# Editing a nanobody against a DUF4926 protein

The target is a bacterial DUF4926 domain-containing protein, possibly just one domain of it.

Target sequence: MLQVGTLIRVIYPEYAVGIYGELQAEEKSGRWIVKLLKNPLEDEDDNEPLLLSLEESDFEVASTAEE

Starting nanobody, numbered sequentially along the chain: EVQLVESGGGLVQPGGSLRLSCAASGFTINKKTTIHWVRRAPGKGEELVARIDLIVGKTYYADSVKGRFTISADISKNTAYLQMNSLRVEDTAVYYCARDRINNITFGNIDYINHWGQGTLVTVSS

Backbone model:
């Protein structure tokens, strides 16, 4: 079900709640590296995407990145 | 190019203090950056000593150093620090500053470190 490229919506951590992302890689621990589609850190001075290590309970599968 | 340069190591007696510095160049220490201090004692593997997460301002420490060591960063100087107090002989090691760009990593995980400094030797001996 989960695979690289799956669209997800973040549930945790709080600074990224509600942001959509894409699964980039599965870690050996069963966690996922997620690339966020928007940068929640508005004052950040670089353009690279924010990457997070998340557990499956930290996100939910999304059908589309709406609105 | 990305560089990390440690300084402040040396010989100190048990109970003493040292402050290590980690000067960054070729990138800015910012909220997307995670900074680690890792040590390697003679004949032993790598031990994550401390980590700072700049998004939420949280610090993390190995149980072996908790209460004695303090990690910090000064963004205006692009430098991270490790304040080491109440030093013990078993703290003798080469200390490395290290960086990665993955946030929310489980503590103790150094698999994503992509840049390491050259290390600074700390010797605790009477």
């Amino acid at each position: 079900m989960l695979q690289v490229g799956t669209l997800i919506r973040v549930i945790y951590p709080e600074y990224a709640v509600g942001i959509y992302g894409e699964l980039q890689a599965e870690e050996k621990s069963g966690r996922w590296i997620v690339k966020l589609l928007k940068n929640p850190l508005e004052d950040e001075d670089d353009n690279e995407p924010l990457l997070l290590s998340l557990e499956e309970s930290d996100f939910e599968v999304a059908s589309t990145a709406e609105e | 190019e990305v560089q990390l340069v440690e300084s402040g190591g040396g010989l100190v007696q048990p109970g003493g203090s040292l402050r290590l510095s980690c000067a960054a160049s070729g990138f800015t220490i910012n909220k997307k950056t995670t900074i680690h201090w890792v040590r390697r004692a003679p004949g032993k593997g790598e031990e994550l000593v401390a980590r700072i997460d700049l998004i939420v301002g949280k610090t993390y420490y190995a149980d072996s150093v908790k209460g004695r060591f303090t990690i910090s960063a000064d963004i205006s100087k692009n430098t991270a620090y490790l304040q080491m107090n109440s030093l013990r002989v078993e703290d003798t090691a080469v200390y490395y500053c290290a960086r990665d760009r993955i946030n929310n990593i489980t503590f103790g995980n150094i698999d994503y470190i992509n840049h390491w400094g050259q290390g600074t030797l700390v010797t605790v001996s009477s």

All structures and binding effects here are model predictions, so experiments might show something different.

## D100S, T106H and F107G

The first variant changes the binder's CDR3 loop. Thr106 grazes target Arg31, while Asp100 and Phe107 have no lasting contact with the target.

With these edits, we see tighter predicted binding, and all three are carried forward. His106 rests against target Arg31, and Ser100 and Gly107 stay out of contact. The ring may suit arginine's flat end, but no single edit can take the credit.

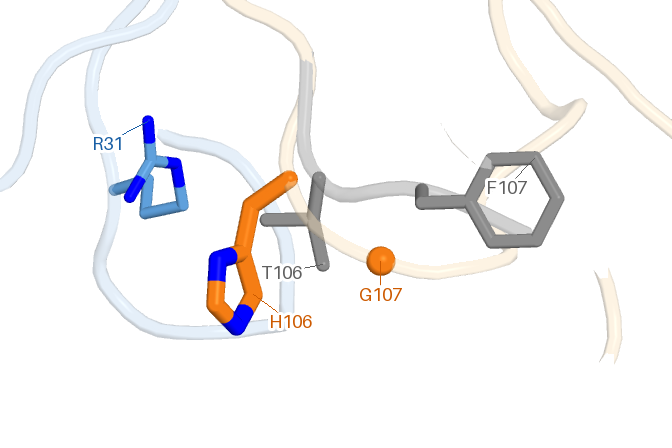
T106H and F107G with target Arg31, showing old side chains in gray, new ones in orange and target residues in blue. In every panel, a dashed line is a polar contact in that particular model; a bond that most other predictions lack is treated as absent in the text.

## I55L, V56I and N109Y

In the binder's CDR2, Ile55 sits against target Tyr15, Leu41 and Leu50, and Val56 brushes that tyrosine. CDR3's Asn109 just reaches target Glu27.

The combination is a large loss for predicted binding. The binder cannot be placed reliably, so there are no contacts to explain why.

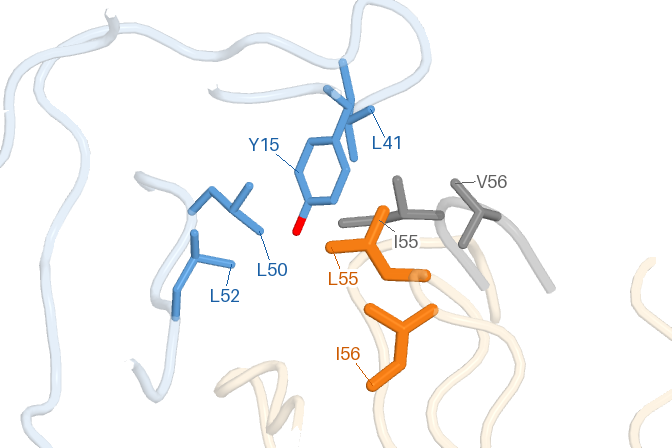
I55L and V56I with target Tyr15, Leu41, Leu50 and Leu52.

## N30S, N103P and N104P

In CDR1, binder Asn30 touches target Glu44 and hydrogen-bonds to Asp46. In CDR3, Asn103 pairs backbone to backbone with target Leu51 and Ser53, while Asn104 hydrogen-bonds to target Arg31 and Ser53.

Against the best design so far, the computed outcome is strongly negative. No dependable complex emerges. Proline could disrupt the backbone pairing, though this variant cannot separate the edits.

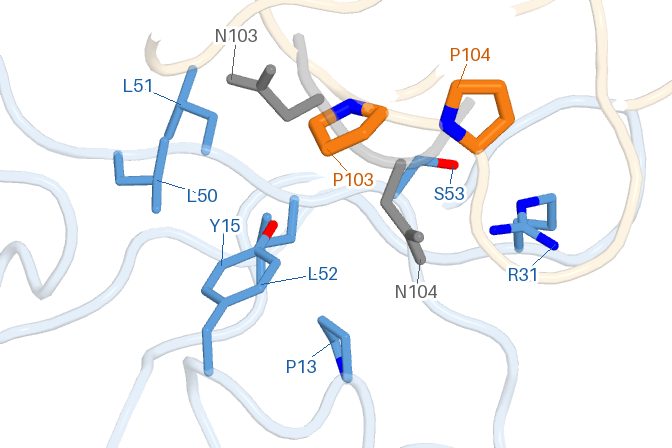
N103P and N104P with target Arg31 and Leu50 through Ser53.

## N103P

Here only binder Asn103 changes. Besides pairing with the target strand, it leans on target Leu50.

Judged against the best design so far, this variant's predicted hold is far looser. Its placement is uncertain, but proline lacks the backbone NH used in strand pairing, a likely cause.

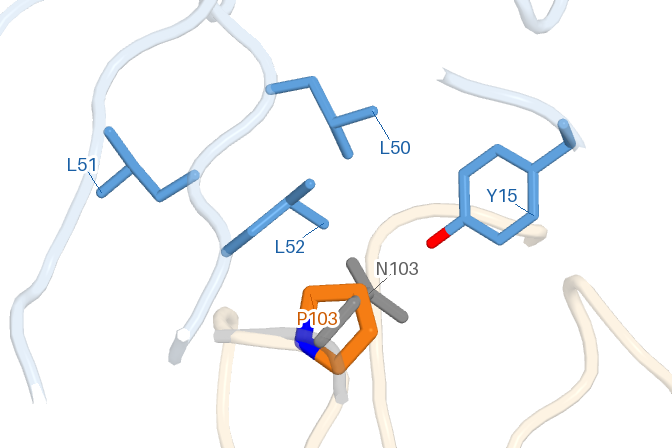
N103P with target Tyr15, Leu50, Leu51 and Leu52.

## K31E

This edit reverses the charge of CDR1's Lys31, whose backbone hydrogen-bonds to target Glu44.

K31E is predicted to underperform the best design so far. Glu31 makes no lasting contact, and binder Asn30 loses its bond to target Asp46. This acidic target loop probably repels the added negative charge.

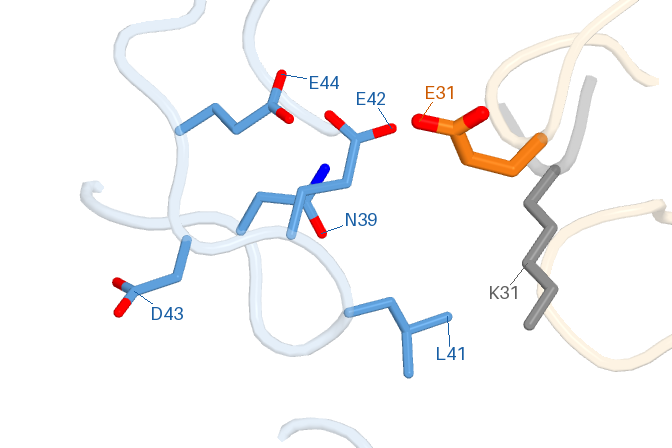
K31E with target Leu41, Glu42, Asp43 and Glu44.

## N104V

Binder Asn104 touches target Pro13. Its backbone bonds to target Arg31, and its side chain to the backbone of target Ser53.

If we introduce N104V, we see looser predicted binding. Val104 touches target Ser53 but makes neither bond, and binder Ile105 takes over the link to Arg31. Valine's inability to replace the side-chain hydrogen bond probably matters.

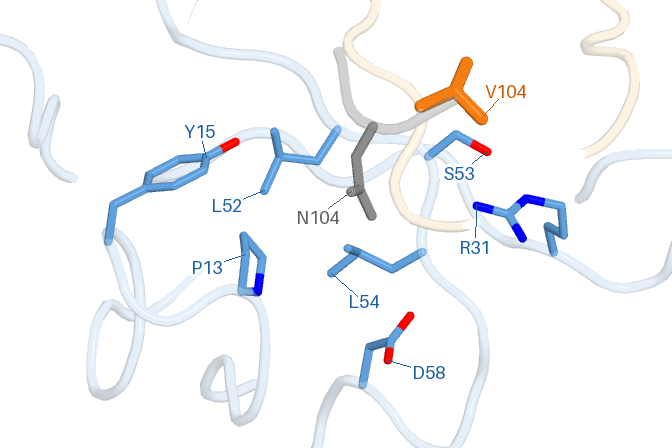
N104V with target Pro13, Arg31 and Ser53.

## I110L

Ile110, in the binder's CDR3, has no regular partner on the target.

I110L is a gain for predicted binding and is kept. Leu110 makes no lasting contact either, although binder Lys32 now settles against target Asp46. The effect may be indirect, and the contacts leave it largely unexplained.

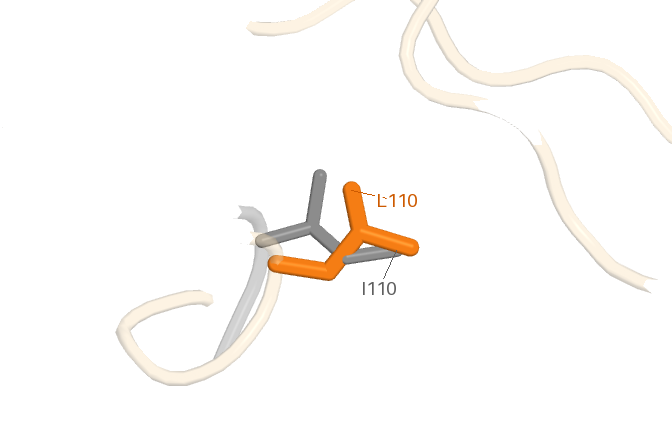
I110L, with no target residue near enough to draw.

## I55V

This edit trims one carbon from binder Ile55, which lies against target Tyr15, Leu41 and Leu50.

Compared with the best design so far, the computed result is negative for binding. Val55 no longer reaches target Leu50, and binder Lys32 loses its packing against target Leu41 and Asp46, though it gains a salt bridge to the latter. Valine seems too short to span this hydrophobic patch.

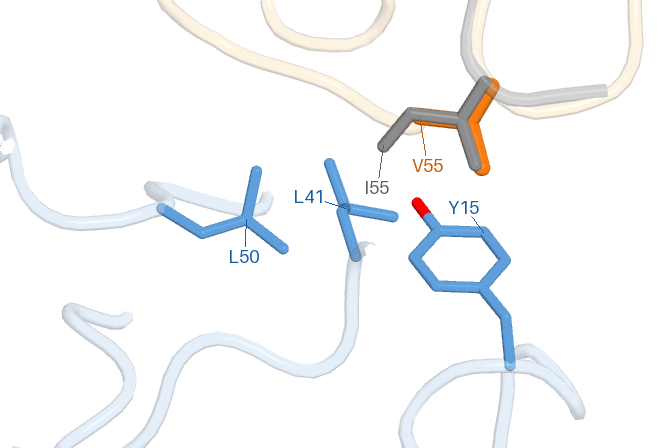
I55V with target Tyr15, Leu41 and Leu50.

## N103I, N104G and H106I

Binder Asn103 and Asn104 bond to the target strand, and binder His106 lies against target Arg31.

This variant's modelled hold is much looser than that of the best design so far. Ile103 preserves the backbone pairing but shifts from target Leu50 to Leu52, and Ile106 still meets Arg31. Gly104 loses the bond to target Ser53, which may contribute, as may glycine's flexibility.

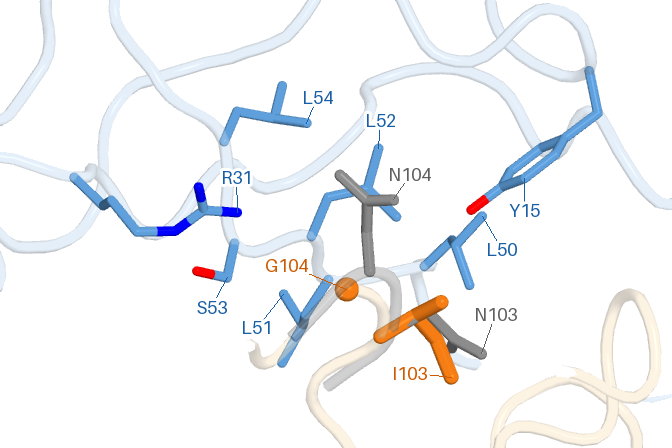
N103I and N104G with target Arg31 and Leu50 through Leu54.

## N103P with Leu110 in place

Proline again replaces binder Asn103, the backbone partner of target Leu51 and Ser53, now in the design carrying I110L.

The variant falls far short of the best design so far in predicted binding. Again no reliable arrangement appears, consistent with disrupted strand pairing.

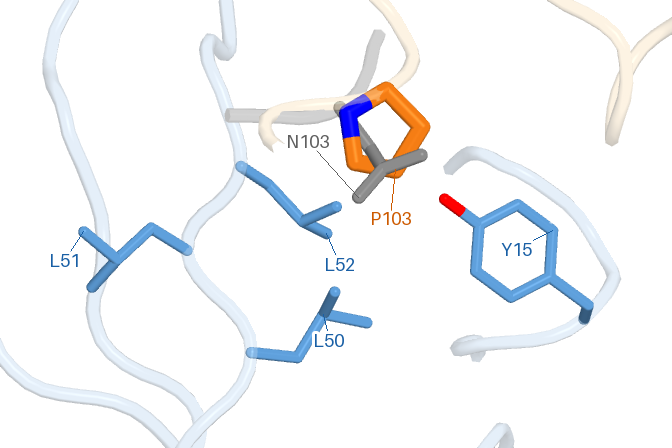
N103P beside target Tyr15 and Leu50 through Leu52.

## Y112H

In CDR3, Tyr112 contacts target Glu27 and Ile33 and hydrogen-bonds to the glutamate.

With Y112H, predicted binding tightens, and the edit joins the best design so far. His112 touches both residues without the hydrogen bond, and binder Lys31 loses its bond to target Glu44. A smaller ring may fit more easily, but the contacts do not explain the gain.

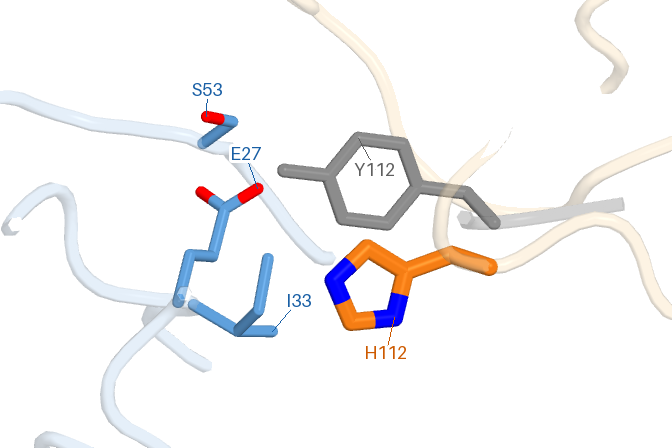
Y112H with target Glu27, Ile33 and Ser53.

## N104G, I105L and H106R

Of these CDR3 neighbors, Asn104 bonds to target Arg31 and Ser53, Ile105 skims that serine, and His106 rests on the arginine.

The set is a loss for predicted binding. Gly104 keeps only its backbone bond, Leu105 makes glancing contacts, and Arg106 puts a positive charge beside target Arg31. Both repulsion and the missing Ser53 bond could contribute.

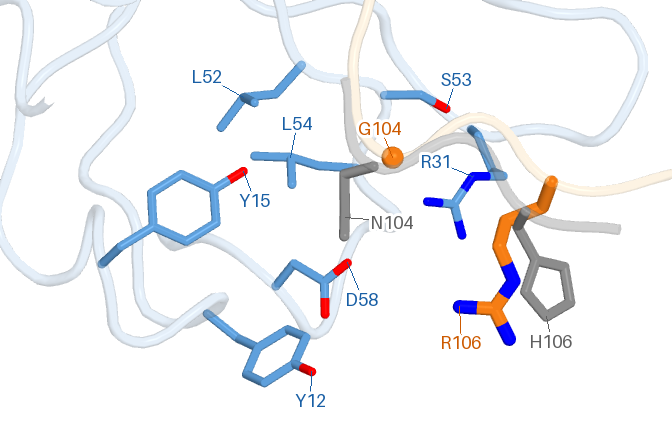
N104G and H106R with target Arg31, Leu52 and Ser53.

## K32H

CDR1's Lys32 lies along target Leu41, Asp46 and Leu50 and hydrogen-bonds to the backbones of target Asp46 and Glu48.

Against the best design so far, the computed effect is strongly negative. His32 bonds to target Asp46 but loses both backbone bonds and the Leu41 contact. Binder Arg101 also moves its salt bridge from target Asp46 to Glu48. Lysine's reach and charge probably suit this acidic loop better.

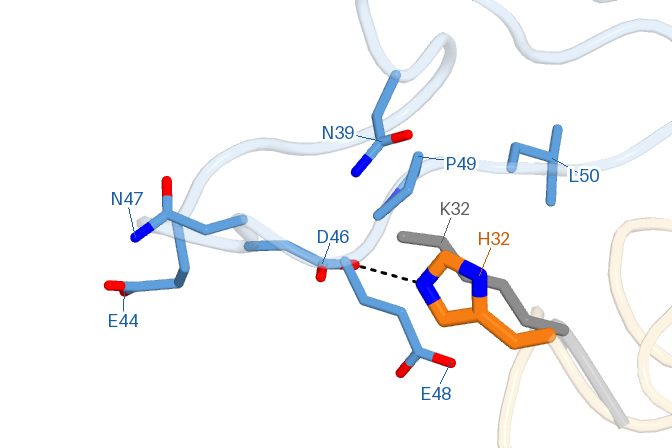
K32H with target Asp46, Glu48 and Leu50.

## K32H, I55Y and I102L

Binder Lys32 engages the acidic loop and Ile55 the hydrophobic patch. CDR3's Ile102 nestles among target Ile33, Leu51, Leu52 and Ser53.

The predicted hold is far looser than in the best design so far. Leu102 keeps the same partners, and Tyr55 adds contact with target Pro40 and a bond to Leu41's backbone. His32 again misses target Asp46's backbone. Since K32H alone is costly, the other edits are hard to judge.

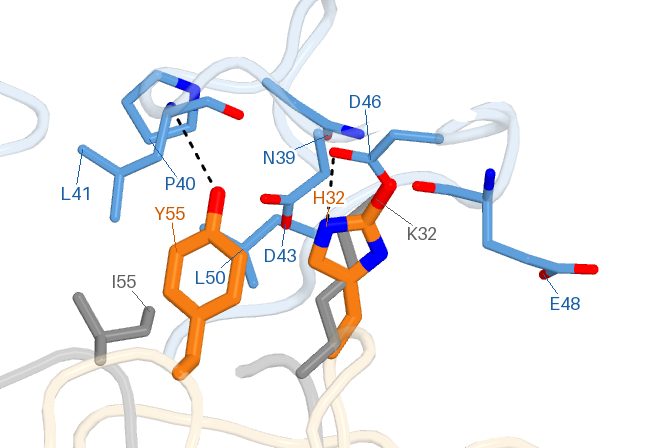
K32H and I55Y with target Pro40, Leu41, Asp46 and Glu48.

## N104Y

An aromatic ring replaces the small amide of binder Asn104, which contacts target Pro13, Arg31 and Ser53.

N104Y is predicted to trail the best design so far by a wide margin. Tyr104 touches target Ser53 but loses both hydrogen bonds, and CDR1 contacts shift too. The site appears to favor a compact side chain that can bond to the strand.

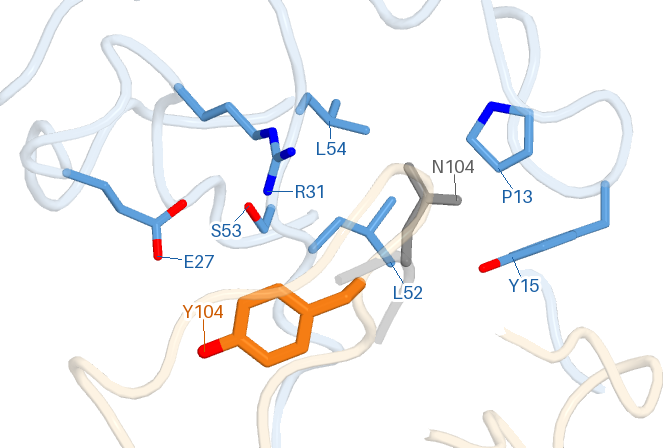
N104Y with target Pro13, Arg31 and Ser53.

## N30S, N103P and N104E

Binder Asn30 now hydrogen-bonds to target Glu44 and Asp46, while binder Asn103 and Asn104 bond to the target strand.

If we make these edits, we see much looser predicted binding. Ser30 and Glu104 have no lasting contacts. Pro103 touches target Leu50 and Leu52 without pairing to the backbone, which could be enough to explain the loss.

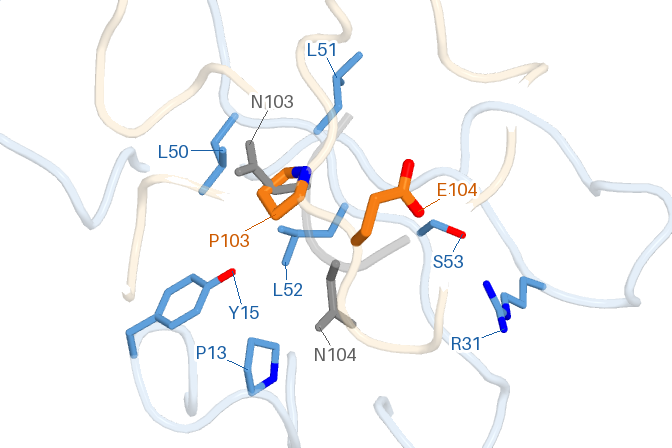
N103P and N104E with target Arg31 and Leu50 through Ser53.

## K31D, R101D and N104Y

Binder Lys31 lightly touches target Leu41 and Glu44. In CDR3, Arg101 forms a salt bridge with target Asp46, and Asn104 bonds to target Arg31 and Ser53.

Together the edits are a large loss for predicted binding, leaving no trustworthy placement. The acidic loop may repel the new aspartates, but N104Y is already damaging alone.

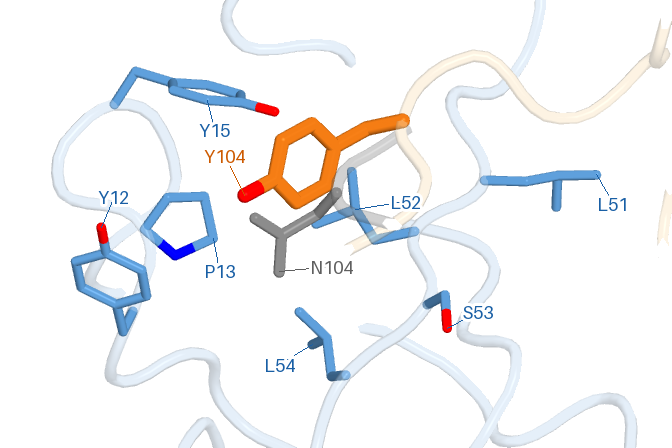
N104Y with target Pro13, Tyr15 and Ser53.

## H112V

Binder His112 lies against target Glu27 and Ile33.

Compared with the best design so far, the computed outcome is about flat, so histidine stays. Val112 only brushes target Glu27, while binder Asn109 gains a hydrogen bond to it and binder Asp111 forms a salt bridge with target Lys28. These may offset the lost packing.

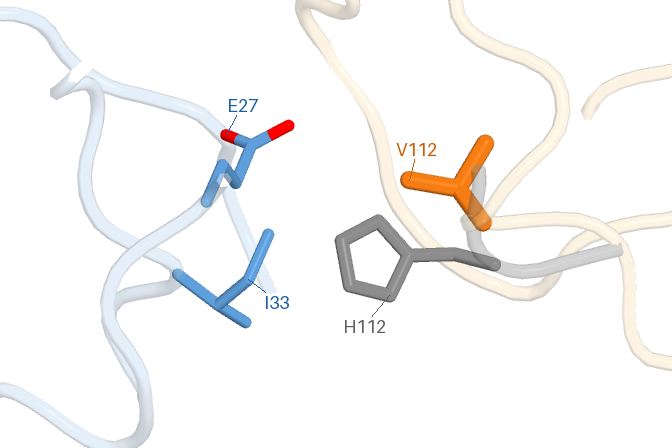
H112V with target Glu27 and Ile33.

## The overall best design

The best design carries D100S, T106H, F107G, I110L and Y112H. It is predicted to bind far better than the start, with a confidently modelled interface.

Final sequence: EVQLVESGGGLVQPGGSLRLSCAASGFTINKKTTIHWVRRAPGKGEELVARIDLIVGKTYYADSVKGRFTISADISKNTAYLQMNSLRVEDTAVYYCARSRINNIHGGNLDHINHWGQGTLVTVSS

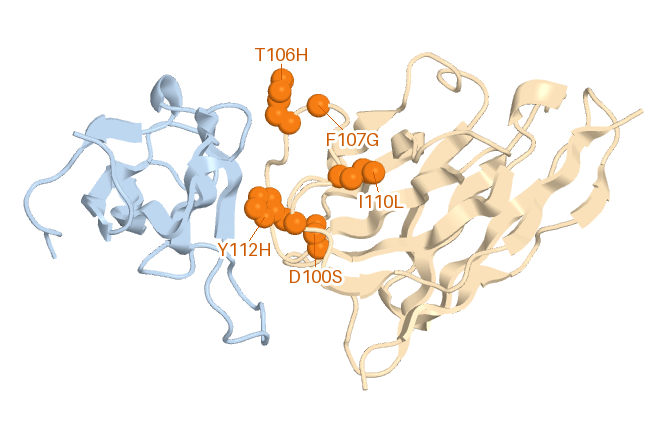
The whole final complex, with the target pale blue, the binder pale orange and side chains that differ from the start as orange spheres.

## What this target wants from a binder

Along the target strand at Leu51 to Ser53, the predictions favor a CDR3 with hydrophobic Ile102, a backbone free to pair at 103, and asparagine's small hydrogen-bonding amide at 104. Nearby, binder His106 covers target Arg31, though its benefit is never isolated. At binder position 112, histidine fares better than tyrosine, and valine does about as well as histidine.

At the target's acidic loop, they favor long, positive Lys32 on the binder, accompanied by polar Asn30 and positive Arg101. On the patch formed by target Tyr15, Leu41 and Leu50, they favor the hydrophobic reach of binder Ile55.

They argue against proline at binder position 103, valine or tyrosine at 104, histidine at 32, valine at 55 and negative charge at 31. Glycine at 104, aspartate at 101 and arginine at 106 also look unfavorable, but appear only alongside other edits.